# Side-chain substitutions in a minibinder for transcription elongation factor GreA

The target is transcription elongation factor GreA from Trueperaceae.

Target sequence: MSKEPIQMTARGLEKLKEELRYLKEDKRQELADYMGAALADGDLRESAAYDEARLLQSANEARIADLEELVHRAVVVEHEDGGEAVARLGASLTLRSQDGENVVFHLVGTHEADILEGRVSDESPLGRSLVGRRVGDDVTVQMPVGAAVYRVVAVTFD

Starting binder sequence: SNEGGELTEEEIALSYRYFRQIVELLRGLSEKERYRIVKRFLERRGEGPKIFAYVYFAVEDYYNR

Co-folded model of the target and the binder:
């Protein structure tokens, strides 16, 4: 079975490591304290609370394992300094709608994505439509009422 | 209304608030129905194409995971 690298930004990897540290160093103790309190309360709710704590602990350990795998497989993508900016992971694109409004999307790895903060996975439908674009390109996004066309007006790397 | 179209912190907070208010009301609806409702919801609140883009794409990402 292939163990393919997972591409992400440097910021994205640091965020994963911060989450991993929190889950291992803080959350584990928080859950252990919850379980201890549930056991000390010696009534019917103790049994249900203990079962809930065990489920949360199991979920926490599963998340830790997932993050450890992600961090292990992570490859930070760096761009070469050049005059031609082509959108790829790590790029910020400024798109102009037909109404003249600018919107900015940051292409990131799937595990860093949050569209409400402007971060779009390069593996999402929207992100895939942005990869490979350069200033002057039109990006067509299919919407239920028809195609929306955005003009790429800037591609930058931070 | 910023110089490069980058989301301000106020716009991020606003987009999150709108998303949270509407996303669960769209459960079970078709993509066309979700589009129509999100658009009307934001228009009634005076929002333009910028906020619409972020909220709508976030809704579709939520339902097409």

All structures and outcomes described here are computed predictions, and none has been measured.

1. The binder substitutions E6D and S15A together are predicted to impair binding, and the starting design is kept. In the loop before helix 1, D6 preserves the contact with target V104 and the hydrogen bond to target H106. In helix 1, A15 only grazes target L116, as the serine does. Binder F57 gains a contact with target Y150, so the contacts offer no explanation for the decline.

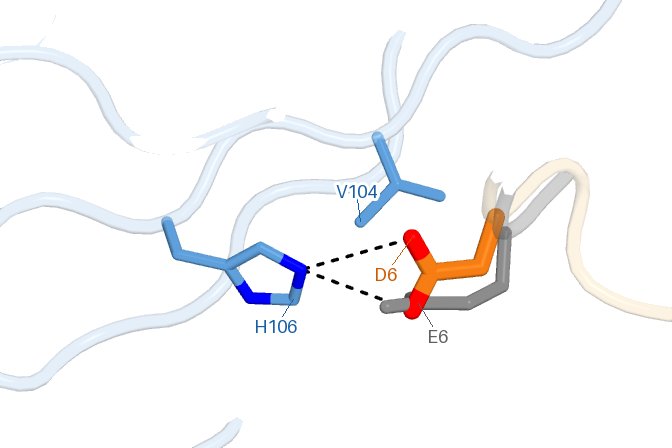
E6D beside target V104 and H106, with the old side chain in gray, the new one in orange and target residues in blue. Here and below, any dashes link polar atoms that lie close in one sampled model; the description keeps to bonds found in a majority of the models.

2. With A53I, in helix 3, computed binding goes up, and this variant becomes the best design so far. The alanine scarcely reaches target V103 and Y150, whereas the larger isoleucine rests against target F105 and Y150. Added nonpolar contact with these rings may help, although the surroundings shift too: binder K50 gains target E101, binder P49 loses target D99 and E101, and binder F57 loses target F105.

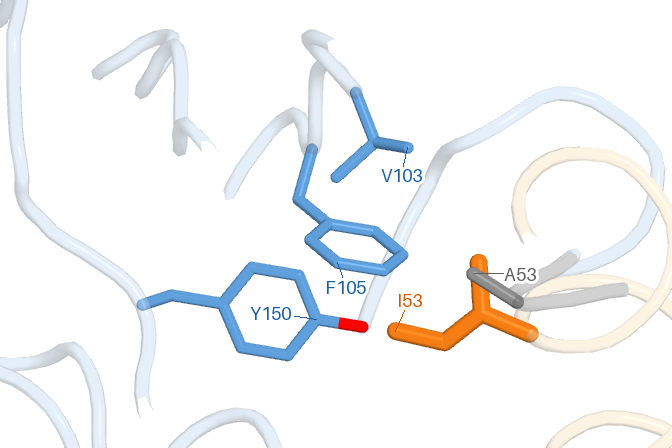
A53I with target V103, F105 and Y150.

3. The helix 3 pair K50Y and Y54E is predicted to bind much more weakly and is discarded. In the best design so far, K50 lies against target E101 and V103, while Y54 touches target V103, F105 and G118 and hydrogen-bonds to the backbone of target V104. The variant cannot be placed reliably, so its contacts are unknown. Trading an aromatic ring for a carboxylate beside nonpolar residues could be costly, as could removing a positive charge near target E101.

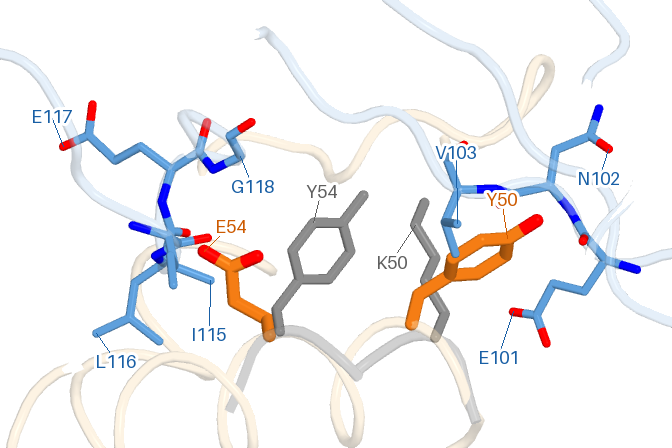
Y54E and K50Y, laid onto the earlier design's pose, with target E101, N102, V103 and I115 to G118.

4. S15N and Y16K, neighbors in helix 1, are predicted to improve binding, and both are carried forward. Where the serine only brushes target L116, N15 sits against it and hydrogen-bonds to its backbone. K16 gives up the tyrosine's hydrogen bonds to target D114 and E117, but still touches L116 and E117 and forms a salt bridge with the latter. Both changes plausibly suit a patch offering an accessible backbone and acidic side chains, though their shares cannot be separated.

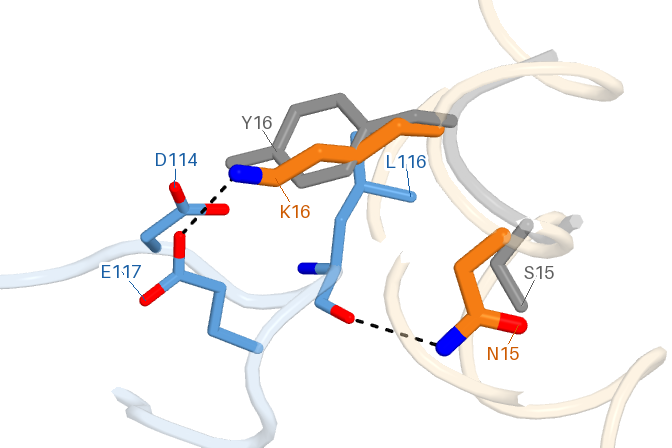
Y16K and S15N with target D114, L116 and E117.

5. Combining S30T and F57L leaves computed binding about the same, and neither is adopted. Loop position 30 makes no lasting contact with either side chain. In helix 3, F57 reaches target I115, L126, V141 and M143, while the smaller leucine settles against target F105 instead. Gains elsewhere, including a salt bridge from binder K16 to target D114, may offset the lost contacts.

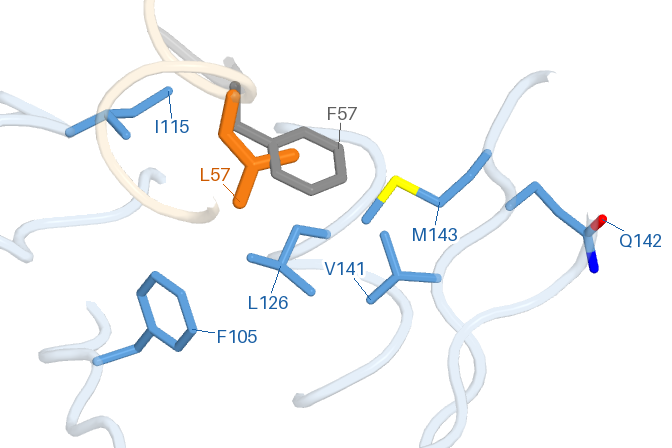
F57L with target F105, I115, L126, V141, Q142 and M143.

6. The predicted effect of E6D with Y54R is strongly negative, and the variant is set aside. D6 again keeps the contacts with target V104 and H106. R54 retains the hydrogen bond to the target V104 backbone and the contact with target F105, but loses target G118. That hydrogen bond therefore seems insufficient by itself, and a flexible, charged side chain may be a poor replacement for the ring. E6D also appears in variant 1, however, and may share the cost.

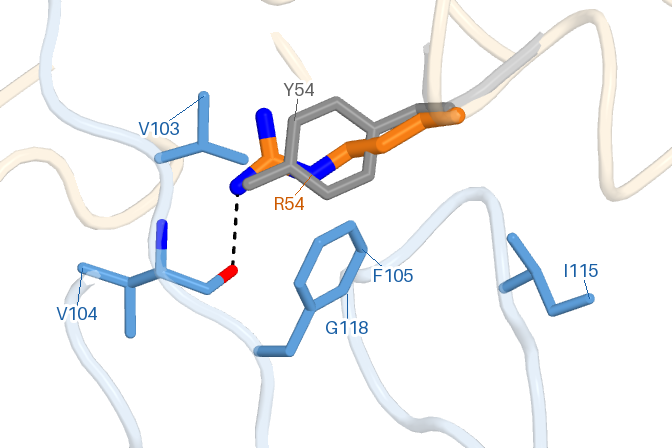
Y54R with target V103, V104, F105, I115 and G118.

7. R36Y, in helix 2, makes little difference to predicted binding and is not retained. The arginine has no persistent partner, whereas the tyrosine reaches target V145. Binder Y54 gains target V103, and binder F52 loses target M143. The extra aromatic contact brings no net benefit.

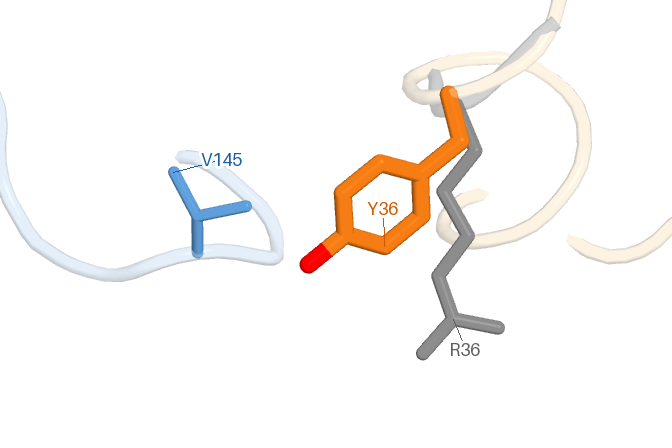
R36Y with target V145.

8. Computed binding is essentially unchanged by N2S, so the best design so far stands. Neither small polar side chain engages the target from this position near the binder's N-terminus.

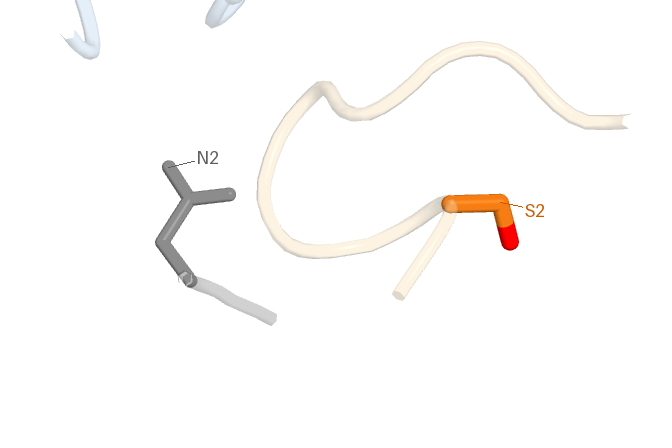
N2S, with the old binder laid onto the new pose and no target residue close enough to be drawn.

9. For E3P, the predicted effect is neutral, and the glutamate stays. Proline removes a charge and restricts the backbone of the N-terminal loop, but neither residue holds a contact with the target.

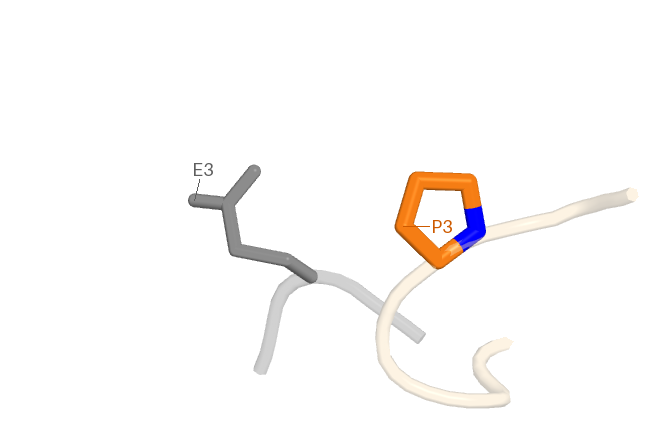
E3P, with the old binder laid onto the new pose and no target residue within drawing range.

10. The variant with the loop substitutions L7I and P49S, the second at the start of helix 3 rather than in the N-terminal loop, is predicted to bind about as tightly as the best design so far and is not kept. I7 touches target E117 just as the leucine does. While P49 only skims target E101, S49 hydrogen-bonds to target S97, D99 and E101, using its backbone as well for the latter pair. Binder E6 meanwhile loses its hydrogen bond to target H106. New polar bonds must compete with water, which may explain why they yield so little.

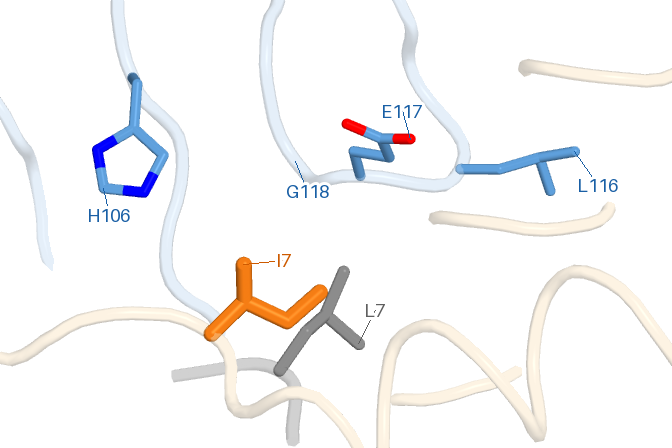
L7I with target H106, L116, E117 and G118.

11. G4D together with the reversion I53A produces no clear change in computed binding, and I53 remains in place. Loop position 4 lies at the fringe of target T94, N102 and V104 with either residue. A53 loses target F105 and hardly reaches target Y150, while binder P49 recovers target D99 and E101. This qualifies variant 2: the benefit of isoleucine may depend on its context, or G4D may compensate for its removal.

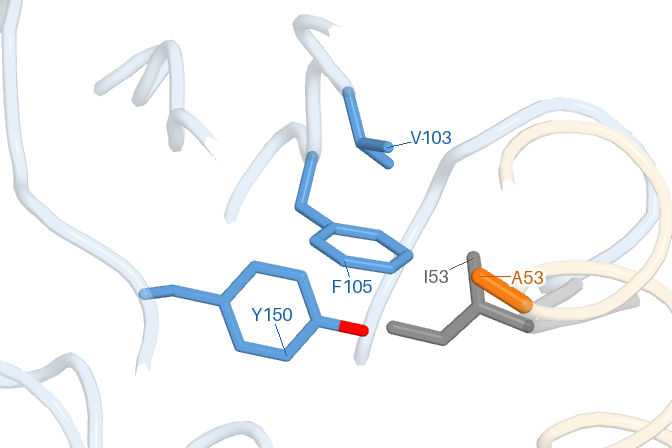
I53A with target V103, F105 and Y150.

12. With E31D and A58L, computed binding goes down sharply, and both are dropped. In helix 2, D31 keeps the contact with target P144. In helix 3, L58 touches target I115 and L116 as the alanine does, but binder F57 loses I115 and binder F52 loses target M143. The leucine may crowd a close-fitting site and displace its neighbors, although a contribution from E31D cannot be excluded.

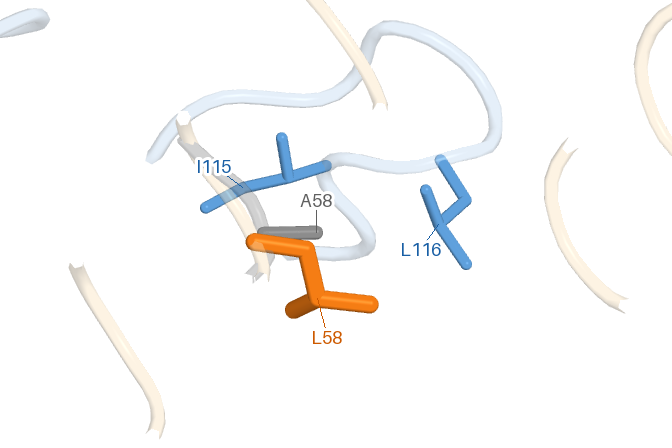
A58L with target I115 and L116.

13. N15W and K50H are predicted to impair binding and are not carried forward. W15 still touches target L116 but lacks the asparagine's hydrogen bond to its backbone, and binder K16 loses its contact with L116. H50 makes only glancing contact with target E101, N102 and V103, whereas the lysine lies along E101 and V103. Either the lost hydrogen bond or the shorter, largely uncharged histidine could account for the decline.

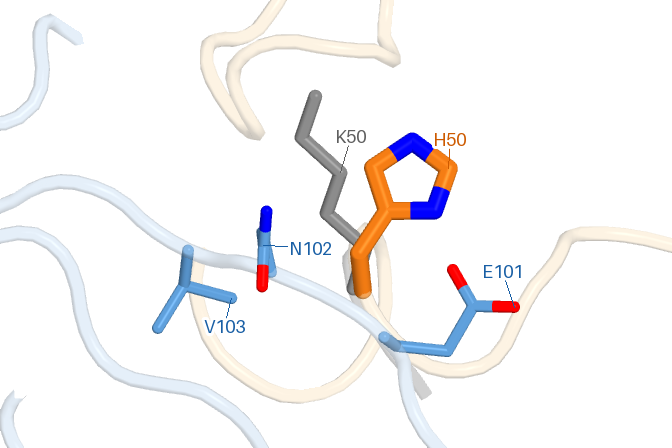
K50H with target E101, N102 and V103.

14. The helix 3 variant carrying Y54M and Y56M is predicted to bind more weakly, so both tyrosines stay. M54 keeps target F105 but loses target G118 and, lacking a hydroxyl, the hydrogen bond to the target V104 backbone. M56 gives up the contact with target P144, and binder A58 and D61 both lose target I115. The pattern suggests that helix 3 is less well seated without these rings.

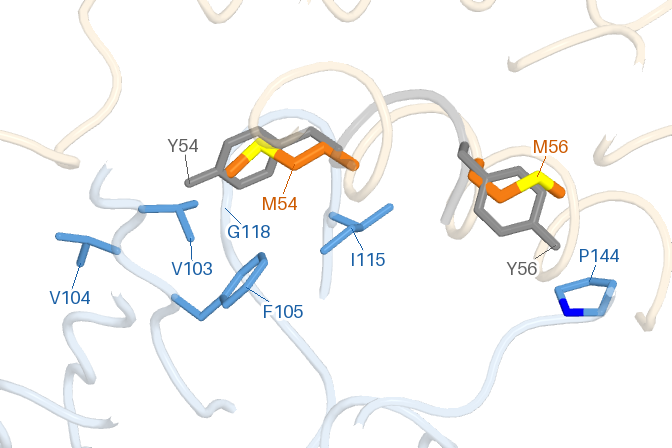
Y54M and Y56M with target V103, V104, F105, I115, G118 and P144.

15. Q21E in helix 1 and Y63F in helix 3 leave predicted binding much as it is, and neither is taken up. One adds a charge and the other removes a hydroxyl, both at positions that form no stable contact with the target before or after.

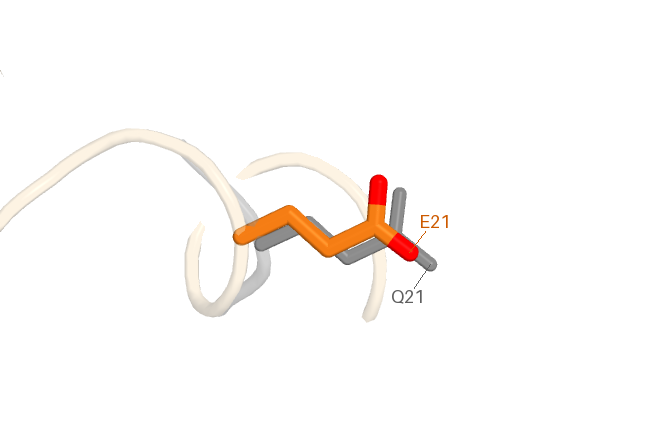
Q21E, with no target residue near enough to be shown.

16. I37R has no appreciable effect on computed binding and is not adopted. It replaces a nonpolar side chain in helix 2 with a charged one, but neither engages the target.

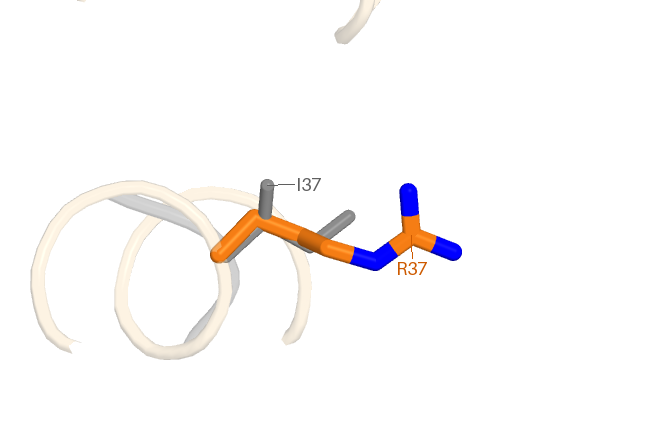
I37R, with no target residue close enough to appear.

17. I12F with Y35N is predicted to impair binding severely, and the variant is discarded. In the best design so far, I12 in helix 1 touches target E117, and Y35 in helix 2 spans target M143, P144 and V145. The model finds no dependable placement for the variant. A short, polar asparagine would cover that nonpolar loop poorly, and phenylalanine might be too bulky at position 12, but either reason is an inference.

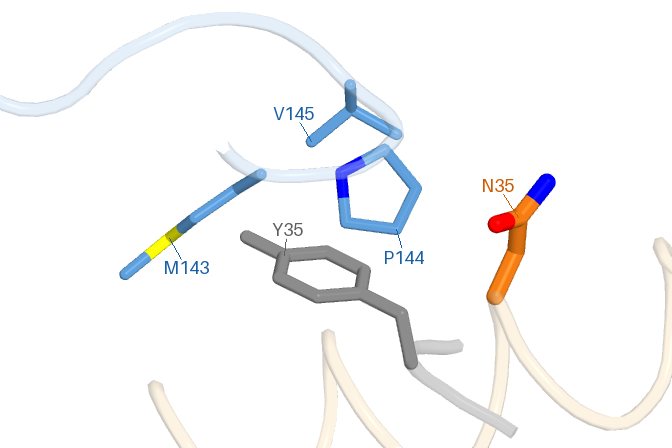
Y35N, laid onto the earlier design's pose, with target M143, P144 and V145.

18. The variant combining R44E and F57L is predicted to bind more tightly, and both substitutions are kept. Position 44, in helix 2, has no lasting target contact with either charge. L57 keeps target I115 and gains F105, while giving up L126, V141 and M143. Binder Y54 regains target V103, and binder I53 loses target F105 and Y150. Since F57L with S30T is neutral in variant 5, leucine cannot simply be credited, and the contacts do not account for the gain.

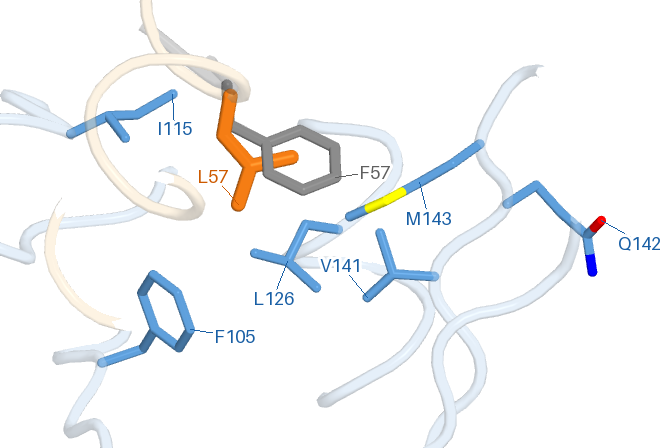
F57L with target F105, I115, L126, V141, Q142 and M143.

The best design overall is variant 18, which carries S15N, Y16K, R44E, A53I and F57L. It is predicted to bind much more tightly than the starting design, and its interface is modelled with confidence.

Final binder sequence: SNEGGELTEEEIALNKRYFRQIVELLRGLSEKERYRIVKRFLEERGEGPKIFIYVYLAVEDYYNR

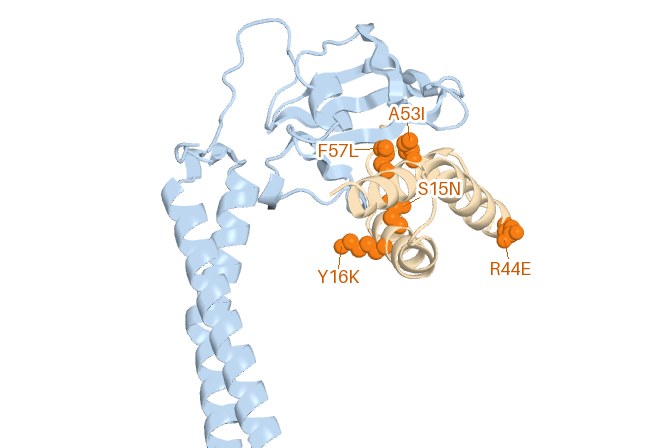
The whole final complex, with the target in pale blue, the binder in pale orange and the side chains that differ from the start as orange spheres.

The predictions favor a binder that covers the nonpolar surface around target V103, F105, I115 and L116 with helix 3. Tyrosine appears best suited to binder position 54, where it combines ring contact with a hydrogen bond to the target V104 backbone. Every variant replacing it is predicted to bind more weakly, though each carries a second substitution. Position 57 accepts leucine or phenylalanine, while position 58 appears to need a small side chain. Isoleucine at 53 helps when introduced, but seems dispensable later.

Around this center, the predictions favor a binder asparagine at 15 for the target L116 backbone, paired with a lysine at 16 for target E117. They also favor keeping binder E6 by target V104 and H106, I12 by target E117, K50 by target V103, and the tyrosines at 35 and 56 against the target loop from M143 to V145.

The changes to avoid, all inferred from paired substitutions, are a charge at binder position 54, added bulk at 12, 15 or 58, and a small polar residue at 35. Extra peripheral contacts from positions 36 and 49 bring no predicted gain, and neither do most substitutions away from the interface.